Shaping a minibinder against a Paenibacillus acetyltransferase

The starting design is a 72-residue minibinder that rests its second and third helices against the target, a GNAT family N-acetyltransferase from Paenibacillus. All structures and outcomes here are computed, not measured by experiment.

Target sequence: MNFTAIFNREHMDTEDLIKVINHIFETDKNKQWYWYIDNENMSLLENYYFFGYIKLIGSHGQELIIGKYLLEYDHLISWKLFLLDEKITKQLREFCSRLRNISPYAIYLPSEYDFVNDVFEAQKWKDVLKKLHKDFGDPVSAIPSMFAQKDDHWHSDGYFIDEL

Starting design: PKNLPKEEKKILVEEIRQDLIKILKKYDLSSDELYDLMQKYKKIFVDNGFNHSDLVDAADILYKAYREVKAQ

The predicted pose of the binder on its target:
């Protein structure tokens, strides 16, 4: 299970969102981030309209997936390291905070949700929160720290909400 | 799920291309309306066994038609 973050983008126009993302990641100057396009004969927006998503891909295999209502950030770092390694927790939270102008909150969860497969039925922020609450109850009230874990079910049975 | 033969996939794509042209000539779609229409078409293709390569080919045909109508 890997680290996943979910962001609310439902209030932004998609063309404006792409401009903001291009600015944050400096995609015109930075070879570490590039747009993945399913059809190279189509513009980025045309790919978004037909396929229902677009992806910004990092040089280490990270993916920022832009859907209709949500952003999904997928990282190859394990969920367990996010929970147990304070340095990794801080680095991932700091990265996610770069998106604060898009979403005031992030949800952190293990990679059990397939955001891309849900694009056909487009889930809103509130629907994700309802499902997480149904499956796991209330969010964990504190961001993970180096404090002792109760047991290993935390990384299979919990999620966090972070104010960015 | 269905998996249409290749010839029937082409017929379906042509039918949807004609539907798109008809809609675009009659209505001035917003960006959200265009997104929803394209997602409706994509669902029809997926329900009929279009794989990713089939979807890429269909997208080319539909967006060529879109650009041609908008250029008029």
């Amino acid at each position: 299970m890997n680290f996943t973050a979910i962001f609310n983008r439902e209030h932004m126009d998609t063309e404006d969102l792409i401009k903001v993302i291009n600015h944050i990641f400096e995609t015109d100057k930075n070879k570490q981030w590039y747009w993945y396009i399913d059809n190279e004969n189509m513009s980025l927006l045309e790919n978004y309209y037909f396929f229902g998503y677009i992806k910004l891909i990092g040089s280490h295999g990270q993916e920022l997936i832009i859907g209709k209502y949500l952003l999904e950030y997928d990282h190859l770092i394990s969920w367990k390291l996010f929970l147990l390694d304070e340095k990794i927790t801080k680095q991932l939270r700091e990265f996610c905070s770069r998106l604060r102008n898009i979403s005031p909150y992030a949800i952190y969860l293990p990679s059990e949700y397939d955001f891309v497969n849900d694009v056909f039925e487009a889930q809103k922020w509130k629907d994700v929160l309802k499902k997480l609450h149904k499956d796991f109850g209330d969010p964990v009230s504190a961001i993970p720290s180096m404090f002792a874990q109760k047991d290993d079910h935390w990384h299979s049975d919990g999620y966090f909400i972070d104010e960015l | 799920p269905k998996n249409l033969p290749k010839e029937e996939k082409k017929i379906l794509v042509e039918e949807i291309r004609q539907d798109l042209i008809k809609i675009l000539k009659k209505y001035d779609l917003s960006s959200d309306e265009l997104y929803d229409l394209m997602q409706k078409y994509k669902k029809i293709f997926v329900d009929n066994g279009f794989n990713h390569s089939d979807l890429v080919d269909a997208a080319d045909i539909l967006y060529k038609a879109y650009r041609e109508v908008k250029a008029q």

Helix 2 of the binder lies along an aromatic stretch of the target, Tyr48, Tyr49, Phe50 and Phe51, where binder Tyr35, Gln39 and Lys42 also hydrogen-bond to the target's backbone. Helix 3 runs from those phenylalanines across target Asp38, Asn39, Asn41, Met42 and Glu46. Each variant changes the binder and is compared with the baseline, the best design so far.

Q: Will the target be bound less tightly after Q39Y and L55V?

A: Yes, far less tightly, by prediction. In the baseline, binder Gln39 hydrogen-bonds to the backbone of target Tyr49 and Phe50, and binder Leu55 rests against Phe50. The variant cannot be placed reliably, so neither change can be singled out.

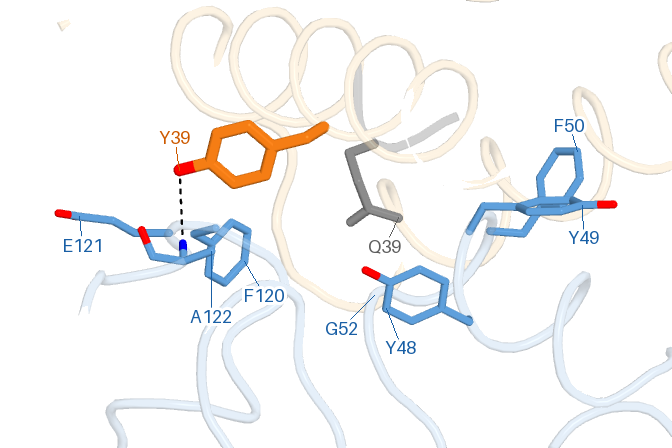
Q39Y near target Tyr49, Phe50 and Phe120, with the old side chain gray, the new one orange and target residues blue. Throughout, dashed lines are the polar contacts of just the one model drawn; the text follows the consensus of the predictions, so the two can differ.

Q: Are K42Y and V46Y together positive, negative or null for affinity?

A: Strongly negative, as computed. Binder Lys42 lies against target Phe51 and bonds to its backbone, while binder Val46 only grazes target Phe120. Two added rings may crowd this area, but there is no trustworthy model of the complex to confirm it.

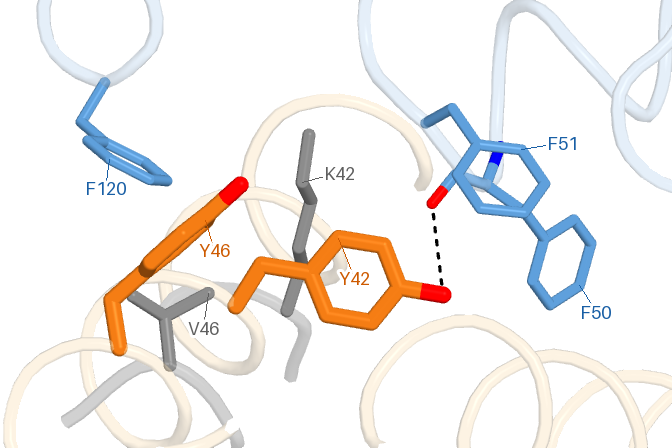
K42Y and V46Y beside target Phe50, Phe51 and Phe120.

Q: In which direction do Y35K and R67Y shift affinity?

A: Downward; predicted affinity drops sharply. Binder Tyr35 nestles among target Tyr48, Tyr49, Gly52 and Lys68, and binder Arg67 forms a salt bridge with target Glu46. No clear binding arrangement emerges, plausibly because a positive charge replaces the ring beside Lys68 and another is removed opposite Glu46.

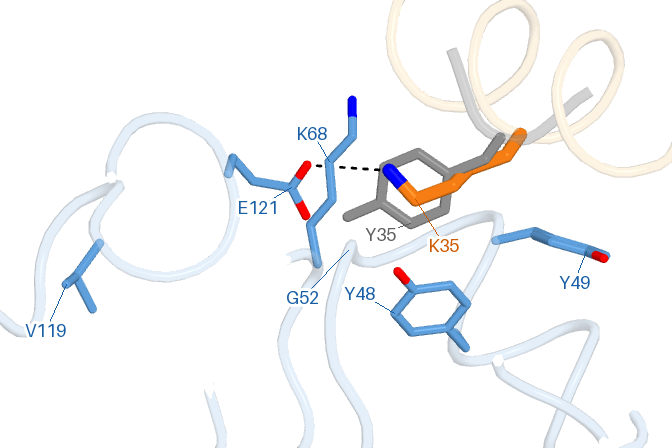
Y35K among target Tyr48, Tyr49, Gly52 and Lys68.

Q: For binding, is the variant with L55T and L62I an improvement or a regression?

A: Neither; it is predicted to perform on par. Binder Thr55 gives up the leucine's contact with target Phe50, while binder Ile62 settles against that ring, which Leu62 only skims. The loss and gain may cancel. The starting design remains the baseline.

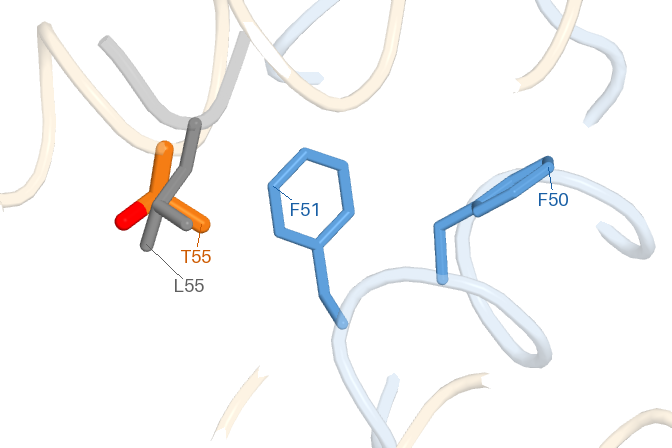
L55T next to target Phe50 and Phe51.

Q: Which binds more tightly, the variant with Y35Q and V56L or the baseline?

A: The baseline, by a wide computed margin. Glutamine removes the ring of binder Tyr35, and leucine enlarges binder Val56, which sits against target Asn39. Lost aromatic packing is a reasonable guess, though the variant's position is too uncertain to inspect.

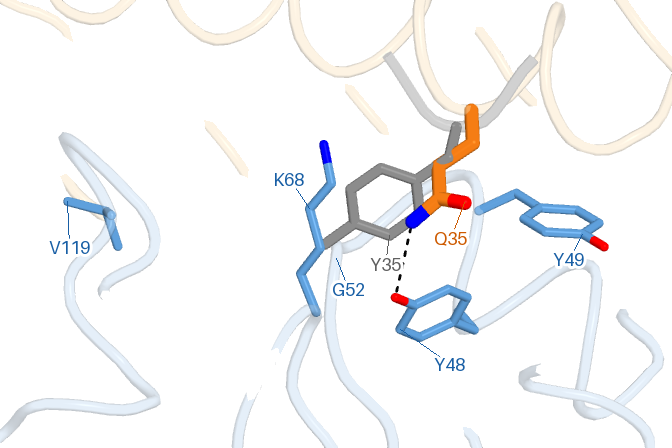
Y35Q with target Tyr48, Tyr49, Gly52 and Lys68.

Q: Will the target be bound less tightly after P5N and K42R?

A: No, more tightly, by prediction. Where binder Lys42 engages target Phe51, Arg42 spreads over target Phe50, Phe51, Val119 and Phe120 and bonds to the backbone of Phe50. Its flat guanidinium group suits aromatic surroundings and probably explains the gain, since binder position 5 makes no lasting contact, though neither change is tested alone. Both enter the baseline.

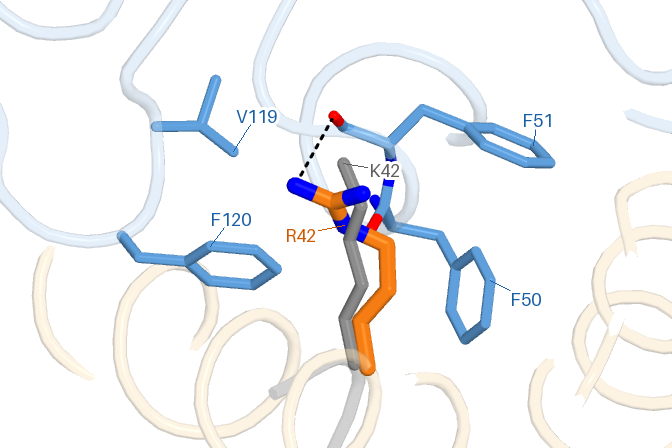
K42R among target Phe50, Phe51, Val119 and Phe120.

Q: Are Y35F and V56T positive, negative or null for affinity?

A: Negative, as modelled. Binder Phe35 keeps the ring's packing but lacks the hydroxyl, and the hydrogen bond to the backbone of target Gly52 disappears. Binder position 56 trades target Asn39 for Phe51. Binder Gln39 also loses its backbone bonds, and new contacts along helix 3 apparently do not compensate.

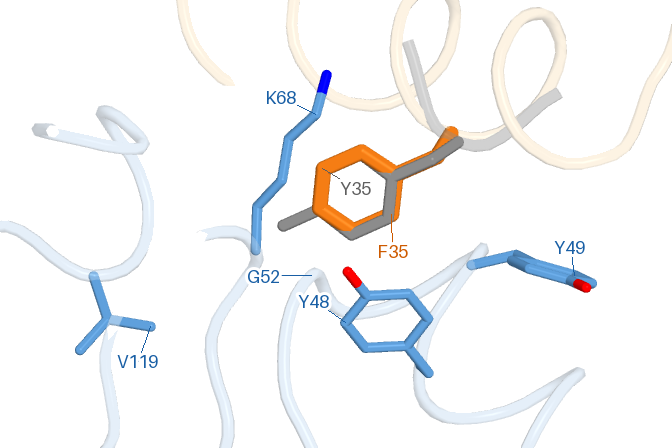
Y35F beside target Tyr48, Tyr49, Gly52 and Lys68.

Q: Which way do A59Y and Y63W move affinity?

A: Downward; a large drop is expected. Binder Ala59 fits among target Met42, Phe50 and Phe51, whereas Tyr59 meets only Phe50. Binder Trp63 adds a hydrogen bond to target Glu46, but binder Arg42 and Phe45 stop packing against target Phe50. The extra bulk may prop the interface apart.

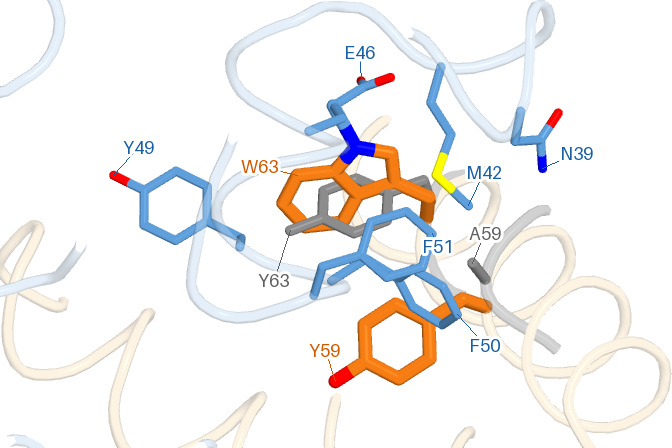
Y63W and A59Y facing target Met42, Glu46, Tyr49, Phe50 and Phe51.

Q: Is the variant with R42P and Y63R an improvement or a regression in binding?

A: A severe predicted regression, with no dependable placement on the target. Proline removes the broad contacts of binder Arg42 and probably disrupts helix 2. The other change puts a charged side chain where binder Tyr63 leans on target Met42 and Glu46, and may also contribute.

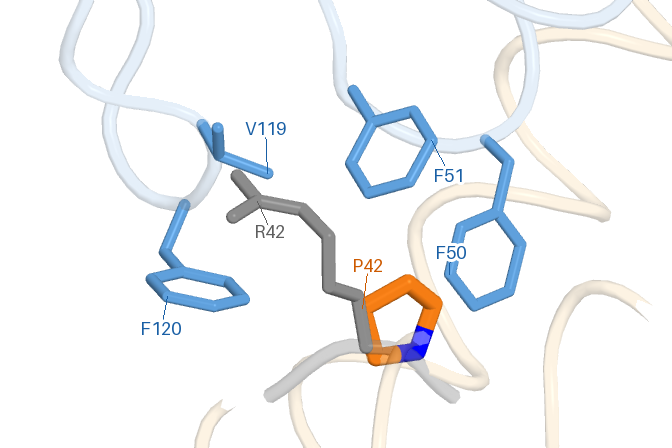
R42P near target Phe50, Phe51, Val119 and Phe120.

Q: Which holds the target more tightly, the baseline or the variant with K43R and R67K?

A: The baseline does, in the prediction. Binder Lys67 keeps the salt bridge to target Glu46, and binder position 43 swaps packing against target Phe120 for a bond to its backbone. Elsewhere, binder Gln39 loses its backbone bonds and Arg42 its packing with target Phe50, suggesting that even charge-preserving changes can shift the fit.

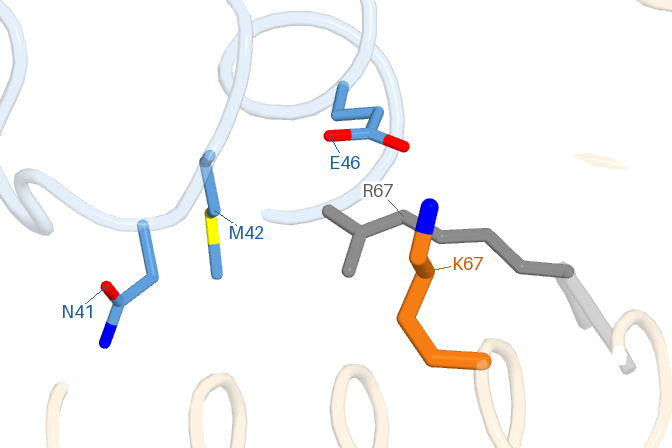
R67K opposite target Asn41, Met42 and Glu46.

Q: Will D60N and Y63I loosen the hold on the target?

A: No, the modelled hold tightens. Binder Asp60 only brushes the target in the current baseline, whereas Asn60 hydrogen-bonds to target Asn39, although the backbone of binder Val56 loses its own bond there. Binder Ile63 preserves the packing against target Met42 and Glu46. A neutral amide and a compact hydrophobic group may suit this surface better. Both changes are carried forward.

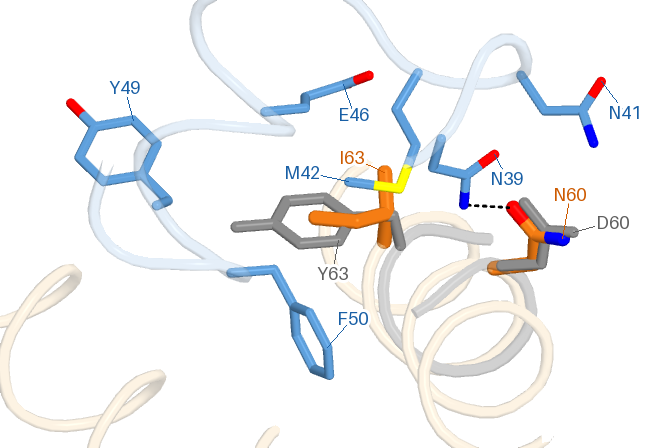
Y63I and D60N along target Asn39, Asn41, Met42 and Glu46.

Q: Do L34I and M38W rate as positive, negative or null for affinity?

A: Heavily negative, by computation. Binder position 34 still touches target Tyr49, and position 38 still touches target Tyr49 and Phe50. However, binder Arg42, Phe45 and His52 lose packing with target Phe51, Phe50 and Asp38, respectively. A rigid indole or a beta-branched isoleucine may keep the helix from seating as before.

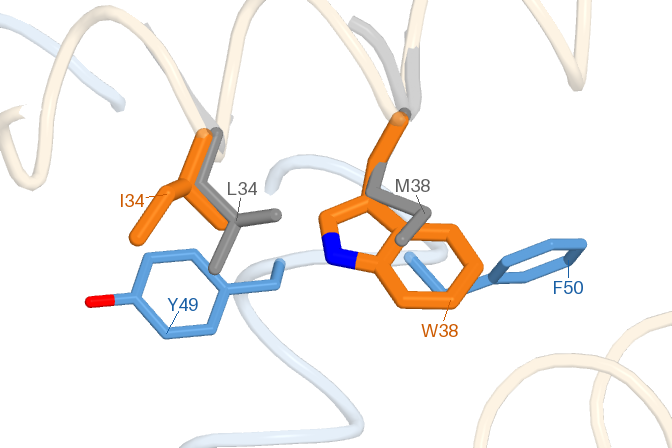
M38W and L34I against target Tyr49 and Phe50.

Q: In which direction do D32E and Y35T shift affinity?

A: Downward; predicted affinity falls steeply. Binder Thr35 reaches only target Tyr48, giving up Tyr49, Gly52 and Lys68, and binder Gln39 loses its backbone bonds. Binder position 32 has little contact to lose, so the missing tyrosine is the likelier cause.

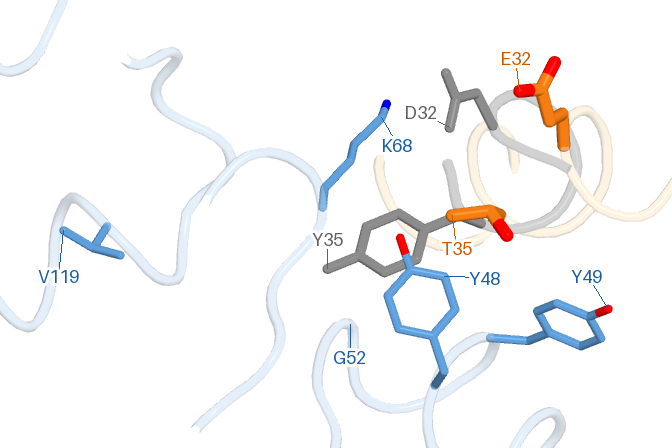
Y35T and D32E near target Tyr48, Tyr49, Gly52 and Lys68.

Q: Do Q39D and H52K make for an improvement or a regression in binding?

A: A predicted regression. Binder Lys52 forms a salt bridge with target Asp38, which the histidine simply rests against. Binder Asp39, however, is shorter than glutamine and has no amide to donate hydrogen bonds to the backbone of target Tyr49 and Phe50. That loss may outweigh the new charge pair.

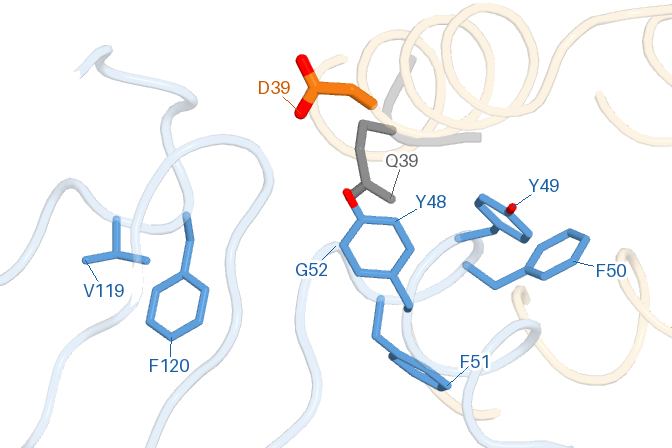
Q39D beside target Tyr49, Phe50 and Phe120.

Q: Which binds more tightly, the variant with Q39N and A59Y or the baseline?

A: The baseline is expected to. Binder Asn39 keeps an amide but bonds to the backbone of target Val119 instead of Tyr49 and Phe50, suggesting that glutamine's length matters. Binder Tyr59 gains a bond to the backbone of target Phe50 but lacks the alanine's contact with target Met42.

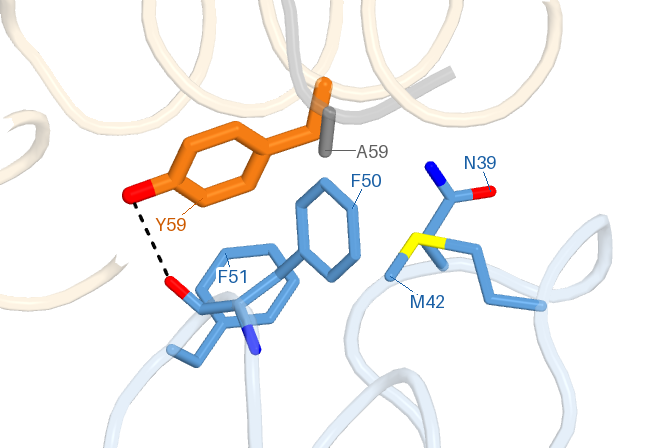
A59Y among target Asn39, Met42, Phe50 and Phe51.

Q: Will the target be bound less tightly after I16T and S31D?

A: No, more tightly, as computed. Binder Asp31 keeps the serine's contacts with target Tyr49 and adds hydrogen bonds to the side chain and backbone of target Thr14. These appear to outweigh the like charge of nearby target Asp13. Binder position 16 has no stable contact, though an indirect effect is possible. Both changes join the baseline.

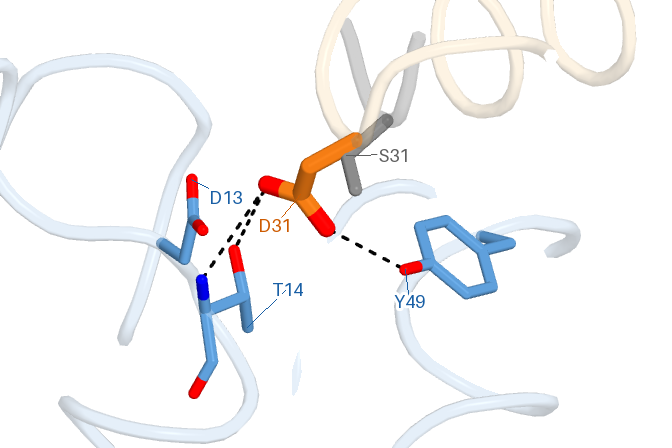
S31D with target Asp13, Thr14 and Tyr49.

Q: Are Q39S and L62W positive, negative or null for affinity?

A: Negative, by prediction. Binder Ser39 bonds to the backbone of target Val119 and seems too short to reach the glutamine's partners. Binder Trp62 meets target Phe50 as the leucine does, while binder Tyr35, Arg42 and Phe45 each lose some packing.

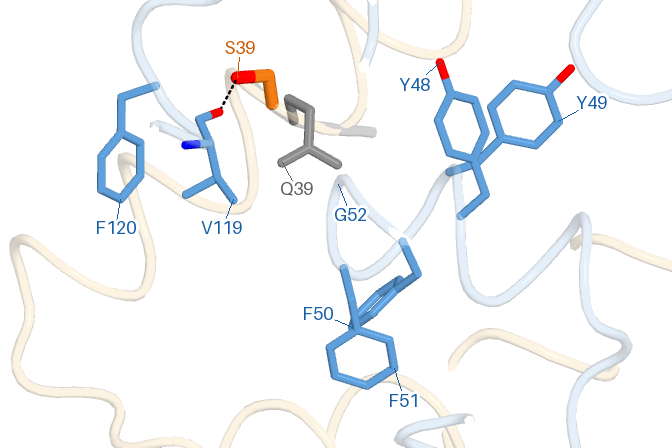
Q39S near target Tyr49, Phe50 and Val119.

Q: Which way do Q39Y and V56I move affinity?

A: Downward; computed affinity drops a long way. Binder Tyr39 lies against target Phe120 and bonds to target Glu121, and binder Ile56 presses on target Phe51, which the valine hardly reaches. These gains apparently cannot replace the bonds from binder Gln39 and Asp31 to the target's backbone, which are lost.

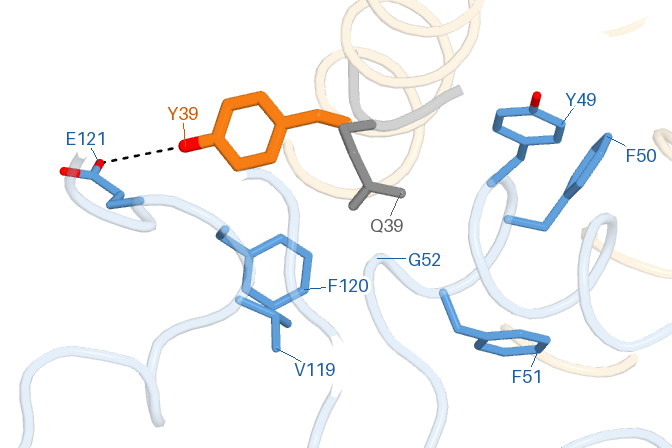
Q39Y with target Tyr49, Phe50, Phe120 and Glu121.

Q: For binding, is the variant with Y35Q and R67Y an improvement or a regression?

A: A large predicted regression. Binder Gln35 still reaches target Tyr48 and Lys68 but loses Tyr49 and Gly52. Binder Tyr67 hydrogen-bonds to target Glu46, without the arginine's salt bridge or its bond to the backbone of target Asn41. Weakening at both sites probably contributes.

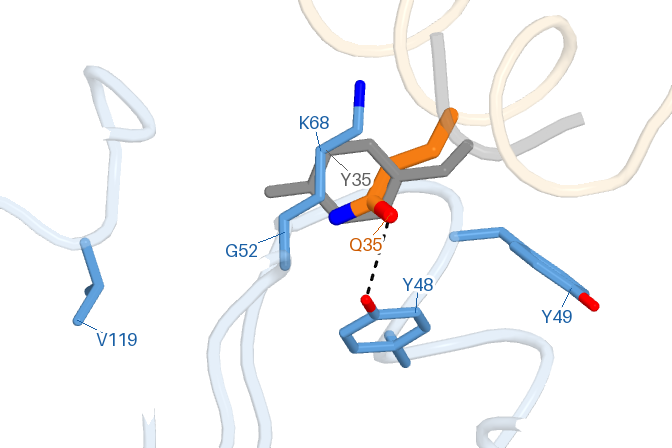
Y35Q among target Tyr48, Tyr49, Gly52 and Lys68.

The best design overall carries P5N, I16T, S31D, K42R, D60N and Y63I. Its interface is modelled with confidence, and it is predicted to bind far better than the starting design.

Final design: PKNLNKEEKKILVEETRQDLIKILKKYDLSDDELYDLMQKYRKIFVDNGFNHSDLVDAANILIKAYREVKAQ

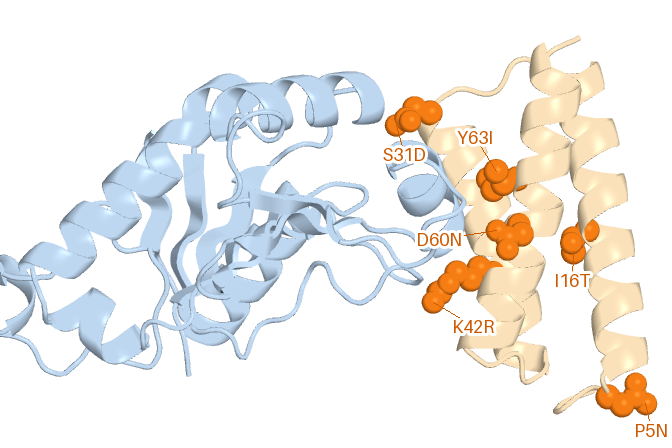
The final complex, with the target pale blue, the binder pale orange and side chains that differ from the start as orange spheres.

The predictions favor a binder that covers the target's aromatic stretch from Tyr48 to Phe51 while hydrogen-bonding to the backbone there. Binder Tyr35 supplies a ring and a hydroxyl, and Gln39 an amide with enough reach. Every variant that replaces either fares worse, although each also carries a second change. Binder Leu34, Met38, Phe45 and a small Ala59 complete the hydrophobic cover, and positions 55 and 62 tolerate a modest paired change.

Around that center, the predictions favor arginine at binder position 42 against the target's phenylalanines and aspartate at 31 beside target Thr14. On helix 3 they favor Asn60 toward target Asn39 together with Ile63 on target Met42, and Arg67 opposite target Glu46. They argue against proline in helix 2, large aromatic rings at binder positions 38, 39 and 59, and new contacts that come at the cost of the bonds to the backbone of target Tyr49, Phe50 and Gly52.